# Swaps in a Minibinder Against a Staphylococcal DUF1542 Domain

The target is a DUF1542 domain-containing protein from Staphylococcus.

Target sequence: QHMIDEIKARTDLTDKEKQEAIAKLNQLKEQAIQAIQRAQSIDEITEQLEQFKAKMKAANPTAKELAKRKQEAISRIKDFSNEKINSIRNSEIGTADEKQAAMNQINEIVLETIRDI

Starting minibinder sequence: PSEEEKRREYYLMMVLAIQYYREMLLLMVEAAEQSEDTYKEAEKLLDRLVAIIDEALDDIDYDINKFKELADKVIEEGKEKVKKAKEAAAAN

Structure prediction before any mutation:
């Protein structure tokens, strides 16, 4: 129940991903309740609760979605910078030293951005 | 301004464009941490920033100060949207 509330409160997920995560958590909750009702000892109940907790933790999509957005940002800076570096290489404007200085500065910015993402 | 000065400003503008692009990307990651709605608003601002960059880089005579003014405005809008999203989260 707490994990469902956490998913609802998260604003970093799409509505579809929220609905799918909540549905999976509700399914896991129902399965855990049925397994507990069939358990005949404290050891069996403890095992079912540990399995339920592990399954709910794995179903939480928040860290996965943020990692996806970070990877997209890394791809964006690489693609955008490569486009500009190619433009500089193909340009008739400026000296070779001016072109190399600009490309070096762009590469430094890209590396810094990847570190900060 | 001489033709040589315009050429040097062009490459300075390219480097500056990459710096603005990086700033907007960092804001988009911050926005994703807050909400999908905040991320989508930041994504629209990135699209506007790219349009500003493309217009500036298509014209060697483009005024670098005009470019900075337009790009700064987009970055400030992004900072404000993320700030408001963080304040709304803190209020809850």

Every structure and every binding outcome described here was computed; none was measured in a laboratory.

## Trial 1

The swaps were R8V and E33D on helix 1, S35G in the loop after it, and D54N on helix 2. In the starting design, which was the first baseline, R8 formed a salt bridge with the target's E98 and D54 formed one with its K84. E33 lay against the target's L66, while S35 had no steady contact.

The variant is predicted to bind more weakly than the baseline, which stayed as it was. V8 lost its target contact, N54 and D33 kept only slight ones, and G35 still had none. Removing the charges at 8 and 54 probably cost two favorable pairings, though the four swaps cannot be separated.

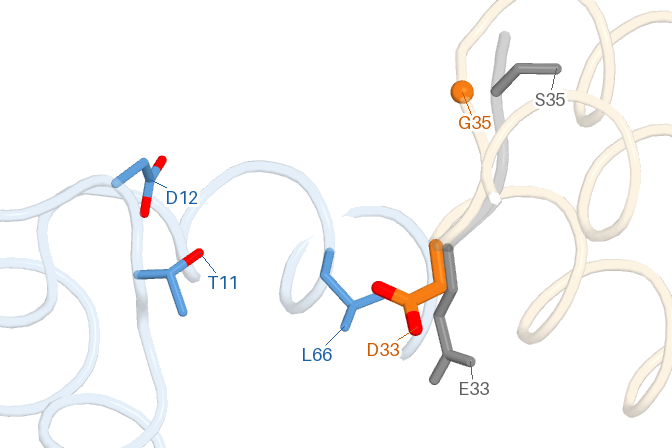
Binder swaps E33D and S35G near the target's L66, with the old side chains in gray, the new ones in orange and the target's residues in blue. These views use one predicted model apiece and draw its polar contacts as dashes; the text counts only contacts that most of the models share.

## Trial 2

Three swaps on helix 1 came next: R7M, Y21L and Q34H. R7 rested on the target's I93. Y21 covered the target's R76, I77 and F80, and Q34 touched nothing steadily.

Against the baseline, this version is predicted to bind more weakly, and it was set aside. M7 held I93 and added G94, but L21 kept only I77 and F80. Elsewhere, the binder's Y10 and I60 both lost I93, and I18 lost K84. A likely contributor is the smaller, non-aromatic side chain at 21, which gave up R76.

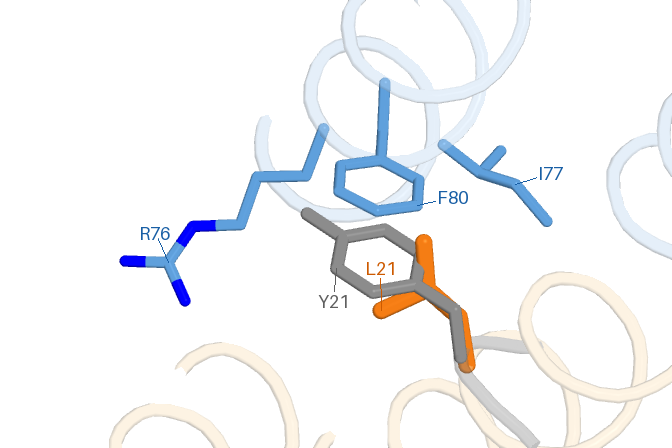
Binder swap Y21L beside the target's R76, I77 and F80.

## Trial 3

This trial combined A32Q and E33D, near the end of helix 1, with Y39H and L46F on helix 2. A32 and Y39 both sat against the target's R69, E33 against L66, and L46 against R76.

The prediction is again weaker binding than the baseline, so nothing was carried forward. Q32 actually gained contact, reaching L66 and hydrogen-bonding to R69. H39 and F46 kept their neighbors. D33, however, had little hold on L66, and the binder's D54 lost its salt bridge with K84. Aspartate's shorter side chain may explain the loss at 33; the share of each swap is unknown.

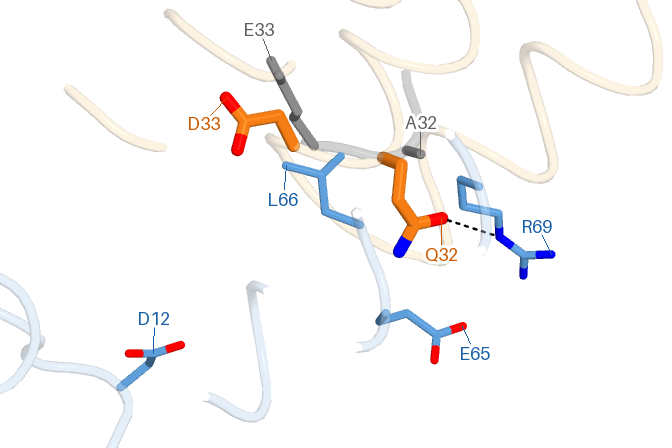
Binder swaps A32Q and E33D near the target's E65, L66 and R69.

## Trial 4

All four swaps fell on helix 1: Y11V, V15T, E33Y and Q34S. Y11 was among the busiest residues, lying against the target's I88, I93, K99 and A102 and hydrogen-bonding to S91 and to the backbone of I93. V15 touched A102 and Q105, E33 touched L66, and Q34 touched nothing steadily.

This variant is predicted to bind much more weakly, and the baseline stood. T15 kept both of its neighbors, and Y33 gained K70, including a hydrogen bond. V11 was left with only faint contact at E98 and A102. The likeliest weak point is 11, where valine is too small to replace what tyrosine had covered.

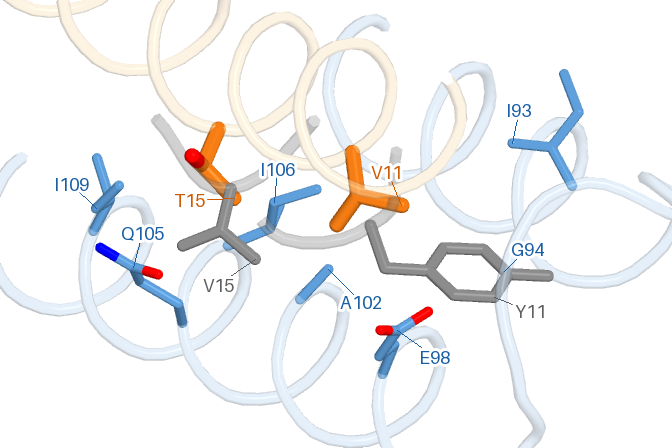
Binder swaps Y11V and V15T near the target's I93, E98, A102 and Q105.

## Trial 5

Position 11 changed again, this time as Y11L, together with L46R and D47E on helix 2. Y11 still had the broad contacts just described. L46 lay against the target's R76, and D47 had no steady contact.

Here the design is predicted to bind more tightly than the baseline, and all three swaps were carried forward. L11 held I88 and E98 but gave up both hydrogen bonds. R46 still lay on R76, though with like charges close together, and E47 touched nothing. The binder's M14 gained K84, while D54 lost its salt bridge there. Leucine may suit 11 because it is nonpolar yet long enough to keep I88, but the contacts do not fully explain the gain.

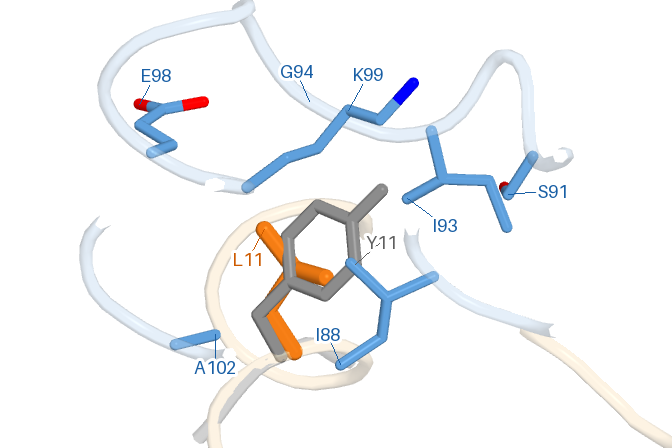
Binder swap Y11L near the target's I88, S91, I93, E98, K99 and A102.

## Trial 6

The new baseline received L11N, Y21V and E33R, all on helix 1. L11 now covered the target's I88 and E98, Y21 covered R76, I77 and F80, and E33 touched L66.

Weaker binding than the baseline is the prediction, and the swaps were dropped. N11 brushed several residues, including I88 and I93, without settling firmly on any. V21 lost R76. R33 formed a salt bridge with the target's E17 but also sat near the like-charged K70. A polar side chain at 11 probably suits this largely nonpolar patch poorly, although V21 may have contributed.

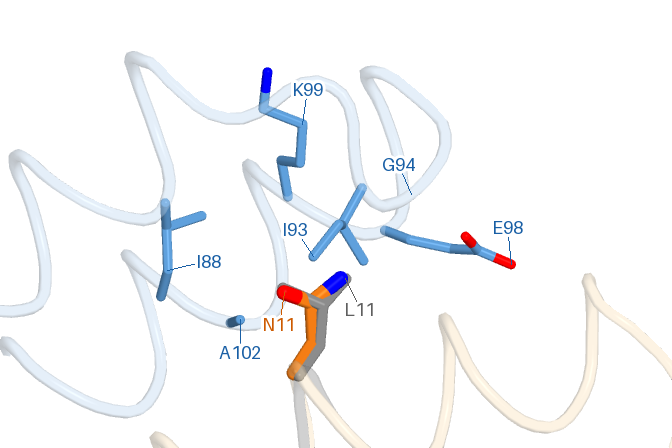
Binder swap L11N near the target's I88, I93, E98, K99 and A102, with the old binder laid onto the new pose.

## Trial 7

Helix 1 was altered at three places: L11F, L25A and M28I. L11 touched the target's I88 and E98. L25 filled a site made by A73, R76 and I77, and M28 had only a light contact with R76.

The result is predicted to bind more weakly, leaving the baseline unchanged. F11 made wide contact with I88, I93, G94 and A102. A25, by contrast, lost all three of its neighbors, and I28 had no steady contact. The binder's L26 also let go of I117, while V29 picked it up. The small alanine at 25 is a plausible cause, but F11 cannot be judged alone.

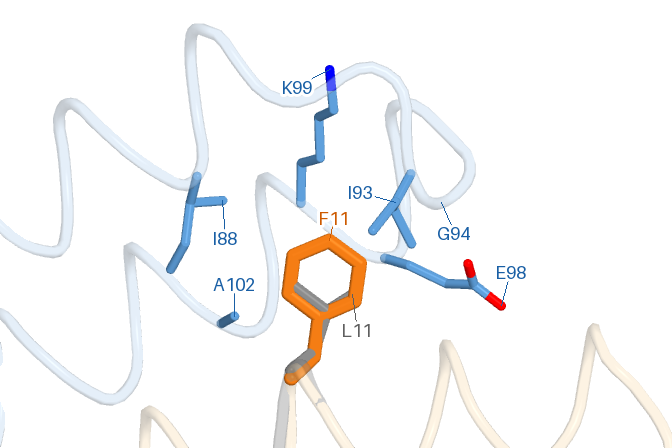
Binder swap L11F near the target's I88, I93, G94, E98 and A102.

## Trial 8

Four helix 1 swaps were made together: E9N, M14Y, A17G and I18V. E9 had no steady target contact, and A17 only grazed the target's F80. M14 lay on K84 and I88. I18 was buried among F80, S81, K84, I106 and I109.

This combination is predicted to bind more tightly than the baseline, and all four swaps were carried forward. Y14 kept K84 and I88 and added S87. V18 gave up only S81. N9 and G17 changed nothing visible at the interface, and the binder's D54 regained its salt bridge with K84. The larger aromatic ring at 14 may have helped, but no single swap can claim the gain.

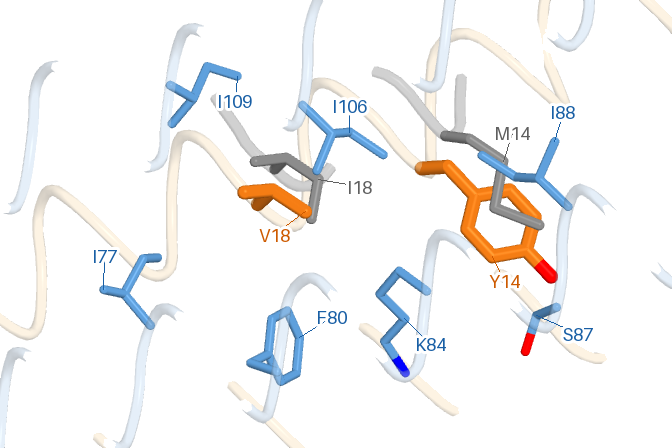
Binder swaps M14Y and I18V near the target's F80, K84, S87, I88, I106 and I109.

## Trial 9

The swaps were V18A, R22K and L25Y, again on helix 1. V18 touched the target's F80, K84, I106 and I109. R22 paired with both E112 and D116 and hydrogen-bonded to T113. L25 sat on A73, R76 and I77.

Binding is predicted to be much weaker than the baseline's, so the swaps were not kept. A18 lost F80 and K84. K22 kept its salt bridge with E112 but not the one with D116, and Y25 lost I77. The binder's L11 also came away from I88, and L26 from I117. Contact shrank at every swapped position, so the blame is probably shared.

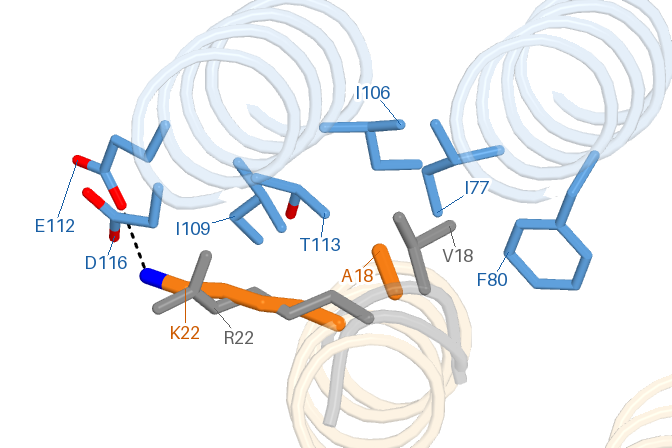
Binder swaps V18A and R22K near the target's F80, I106, I109, E112, T113 and D116.

## Trial 10

E23A on helix 1, L57T on helix 2 and K81V on helix 3 were tried together. Only L57 had a steady target contact, resting on K84.

The variant is predicted to bind about as tightly as the baseline, and it was not adopted. T57 had only a trace of contact with K84, while A23 and V81 remained clear of the target. The binder's Q19 gained I109 as L25 lost A73. Positions 23 and 81 lie off the interface, which fits the small effect.

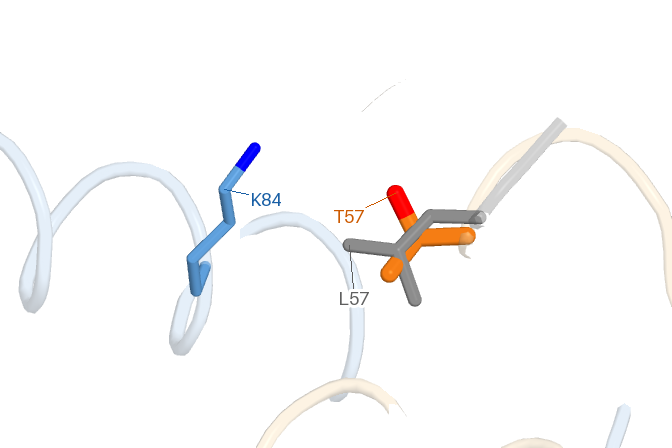
Binder swap L57T beside the target's K84.

## Trial 11

This trial joined Y21E and R22M on helix 1 with S35L in the following loop. Y21 covered the target's R76, I77 and F80. R22 held E112, D116 and T113 and lay on I109. S35 was free of the target.

The variant is predicted to bind much more weakly, and the baseline was retained. Its predicted complex was too uncertain for any new contacts to be read. One plausible reason is that R22M removed the positive charge facing the target's E112 and D116, but Y21E changed at the same time.

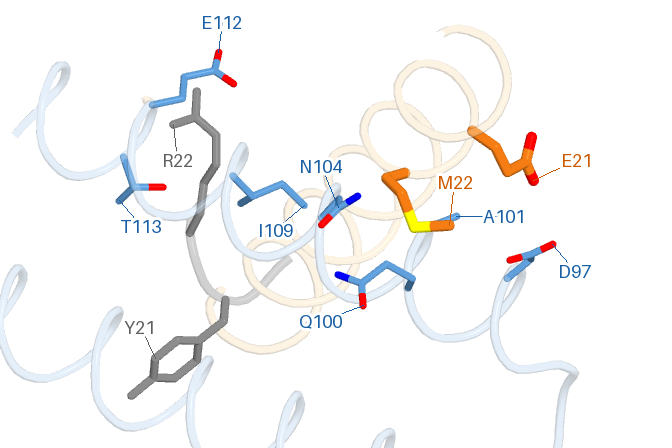
Binder swaps Y21E and R22M near the target's I109, E112 and T113, with the variant laid onto the earlier design's pose.

## Trial 12

The swaps were Y14K, V18E and A32R on helix 1, plus I60F in a loop. Y14 lay on the target's K84, S87 and I88, and V18 on F80, K84, I106 and I109. A32 touched R69, and I60 touched I93.

Much weaker binding than the baseline is predicted, and none of the swaps was kept. The whole pose shifted. K14 hydrogen-bonded to S87 and held I88 but lost K84. E18 remained among F80, I106 and I109. R32 came close to the like-charged R69, and F60 kept I93. Putting a charge at 18, amid nonpolar target residues, was probably costly.

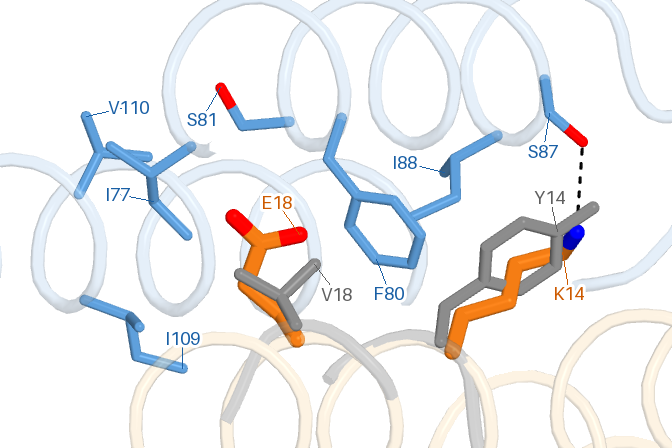
Binder swaps Y14K and V18E near the target's F80, S81, S87, I88 and I109.

## Trial 13

M28R, A32E and Q34M were all placed toward the far end of helix 1. M28 grazed the target's R76, A32 lay on R69, and Q34 had no steady contact.

Compared with the baseline, this version is predicted to bind more weakly, and it went no further. R28 formed a salt bridge with the target's E72 but also sat near the like-charged R76. E32 reached both L66 and R69, and M34 touched nothing. Elsewhere, the binder's L25 lost A73 and V50 gained F80. These contacts do not clearly explain the result.

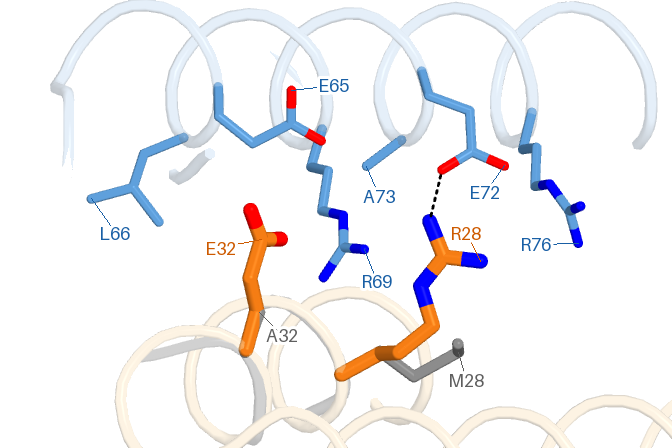
Binder swaps M28R and A32E near the target's L66, R69, E72 and R76, with the old binder laid onto the new pose.

## Trial 14

L11Y, V18I and R46L restored three starting residues, and Q19L was new. L11 touched the target's I88 and E98, V18 touched F80, K84, I106 and I109, Q19 grazed I109, and R46 lay on R76.

The prediction is weaker binding than the baseline, which stayed in place. Y11 recovered its wide contacts and both hydrogen bonds, I18 regained S81, L19 settled on I109, and L46 kept R76. Yet the binder's R22 lost its salt bridge with E112. That lost charge pairing may have mattered; more contact at 11 did not bring a better prediction.

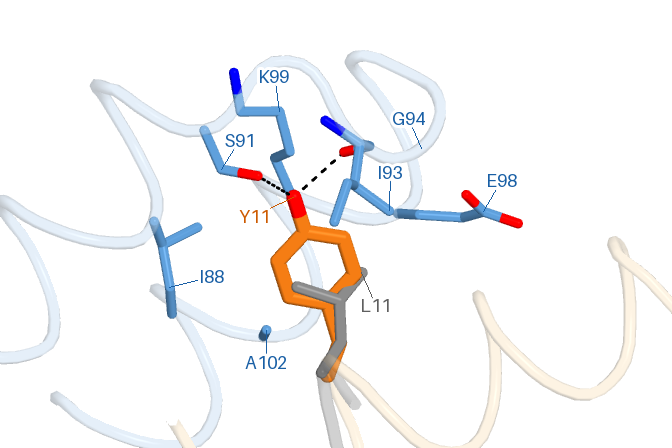
Binder swap L11Y near the target's I88, S91, I93, E98, K99 and A102.

## Trial 15

Y21Q and R22L on helix 1 were combined with E36I at the start of helix 2. Y21 covered R76, I77 and F80 on the target, and R22 paired with E112 and D116. E36 formed a salt bridge with R69, although E65 lay nearby with the same charge.

This design is predicted to bind much more weakly than the baseline and was discarded. Its complex, too, was modelled with too little certainty to read new contacts. The swaps removed charges that had paired at both 22 and 36, a likely but unproven cause.

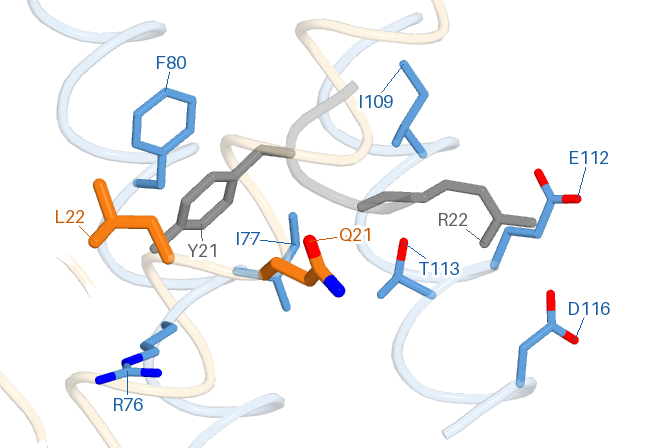
Binder swaps Y21Q and R22L near the target's R76, I77, F80, E112, T113 and D116, with the variant laid onto the earlier design's pose.

## Trial 16

Helix 1 took Y10W, L11V and L25N, and helix 2 took R46Q. Y10 rested on the target's I93, L11 on I88 and E98, L25 on A73, R76 and I77, and R46 on R76.

Binding is predicted to be weaker than the baseline's, and the swaps were left behind. W10 kept I93 and added S91. V11 lost its firm contacts, Q46 nearly lost R76, and N25 traded its nonpolar contacts for a hydrogen bond to R76. The binder's E43 also lost its salt bridge with R76. Shrinking the nonpolar side chain at 11 probably hurt, with N25 another candidate.

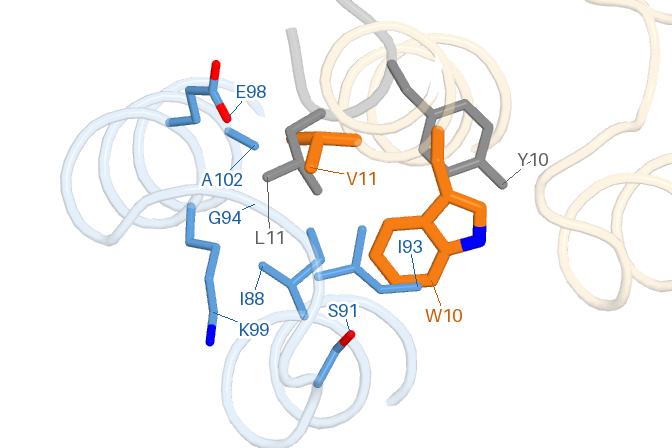
Binder swaps Y10W and L11V near the target's I88, S91, I93, E98 and A102.

## Trial 17

The swaps were Y14F, L25F and E33D on helix 1 and S35D in the loop. Y14 lay on the target's K84, S87 and I88, L25 on A73, R76 and I77, and E33 on L66. S35 was not in contact.

The variant is predicted to bind much more weakly, so the baseline held. F14 kept all of Y14's neighbors. F25 lost I77, D33 nearly lost L66, and D35 stayed clear. Nearby, the binder's Y21 lost R76, and L26 lost D116 and I117. The bulky ring at 25 may fit its site poorly, though the other swaps could have added to the damage.

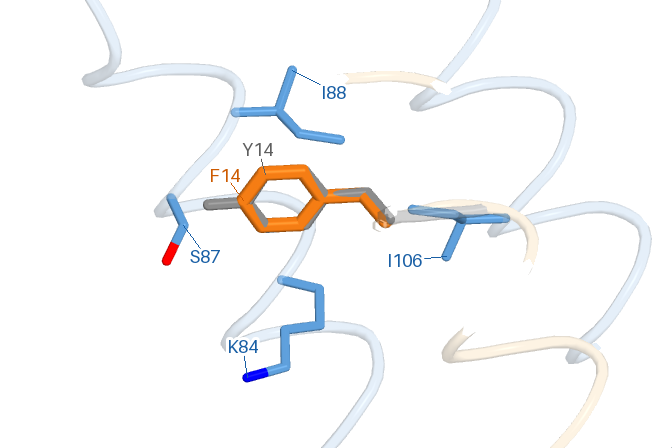
Binder swap Y14F near the target's K84, S87 and I88.

## Trial 18

A32I and Q34V on helix 1 were paired with E36L on helix 2. A32 touched the target's R69, Q34 touched nothing steadily, and E36 formed its salt bridge with R69.

Much weaker binding than the baseline is predicted, and no swap was adopted. The pose shifted. I32 stayed on R69 and V34 found K53, but L36 had no steady target contact. The binder's Y39 lost both R69 and E72. Replacing the charge at 36 with a nonpolar side chain probably cost the pairing with R69.

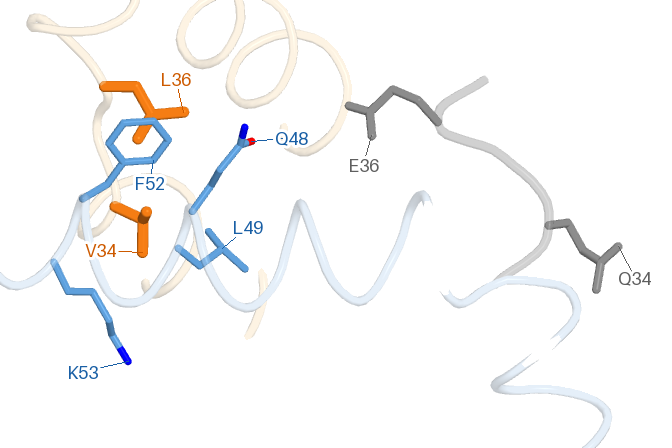
Binder swaps Q34V and E36L near the target's K53, with the old binder laid onto the new pose.

## The final design

The overall best was the design from trial 8, predicted to bind more tightly than the start. It carries Y11L, L46R, D47E, E9N, M14Y, A17G and I18V.

Final minibinder sequence: PSEEEKRRNYLLMYVLGVQYYREMLLLMVEAAEQSEDTYKEAEKLRERLVAIIDEALDDIDYDINKFKELADKVIEEGKEKVKKAKEAAAAN

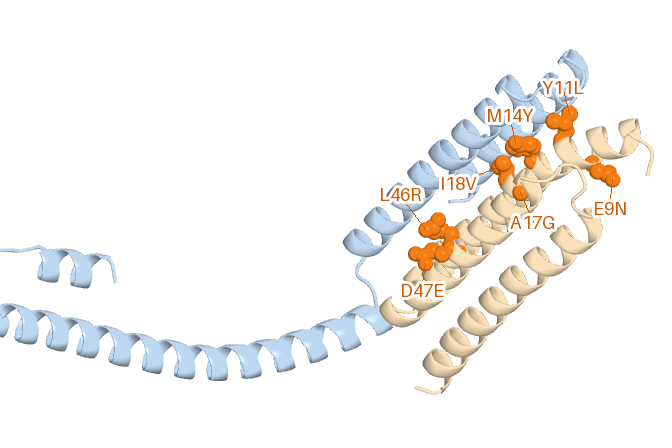
The whole final complex, with the target in pale blue, the binder in pale orange and the side chains that differ from the start as orange spheres.

## What this target wants from a binder

Helix 1 carries most of the modelled interface. At 11, the predictions favor leucine: valine, asparagine, phenylalanine and a return to tyrosine all appeared in weaker variants. At 18, they favor a branched nonpolar residue against the target's F80, I106 and I109; alanine and glutamate came with much weaker predictions. Tyrosine at 14 is favored over lysine, but phenylalanine kept the same contacts and was never tested alone.

L25 is best left alone, since alanine, asparagine, tyrosine and phenylalanine all came with weaker predictions. The same holds for Y21, whose aromatic ring spans R76, I77 and F80. At 22, the predictions favor arginine facing the target's acidic E112 and D116, and even lysine lost part of that pairing. Y21 and R22 twice changed together, so their separate weights remain unclear.

On helix 2, the predictions favor an acidic residue at 36 to pair with R69. D54 can pair with K84, but its value is less certain, because the trial 5 design improved even while that bridge was absent. Arginine at 46 was accepted despite lying near R76.

The things to avoid are small or polar residues at 11, a charge at 18, and lost charge at 22 or 36. Extra contacts alone are a poor guide: several variants gained them and were still predicted to bind more weakly. Most swaps were tested in groups, so these lessons are best checked one position at a time.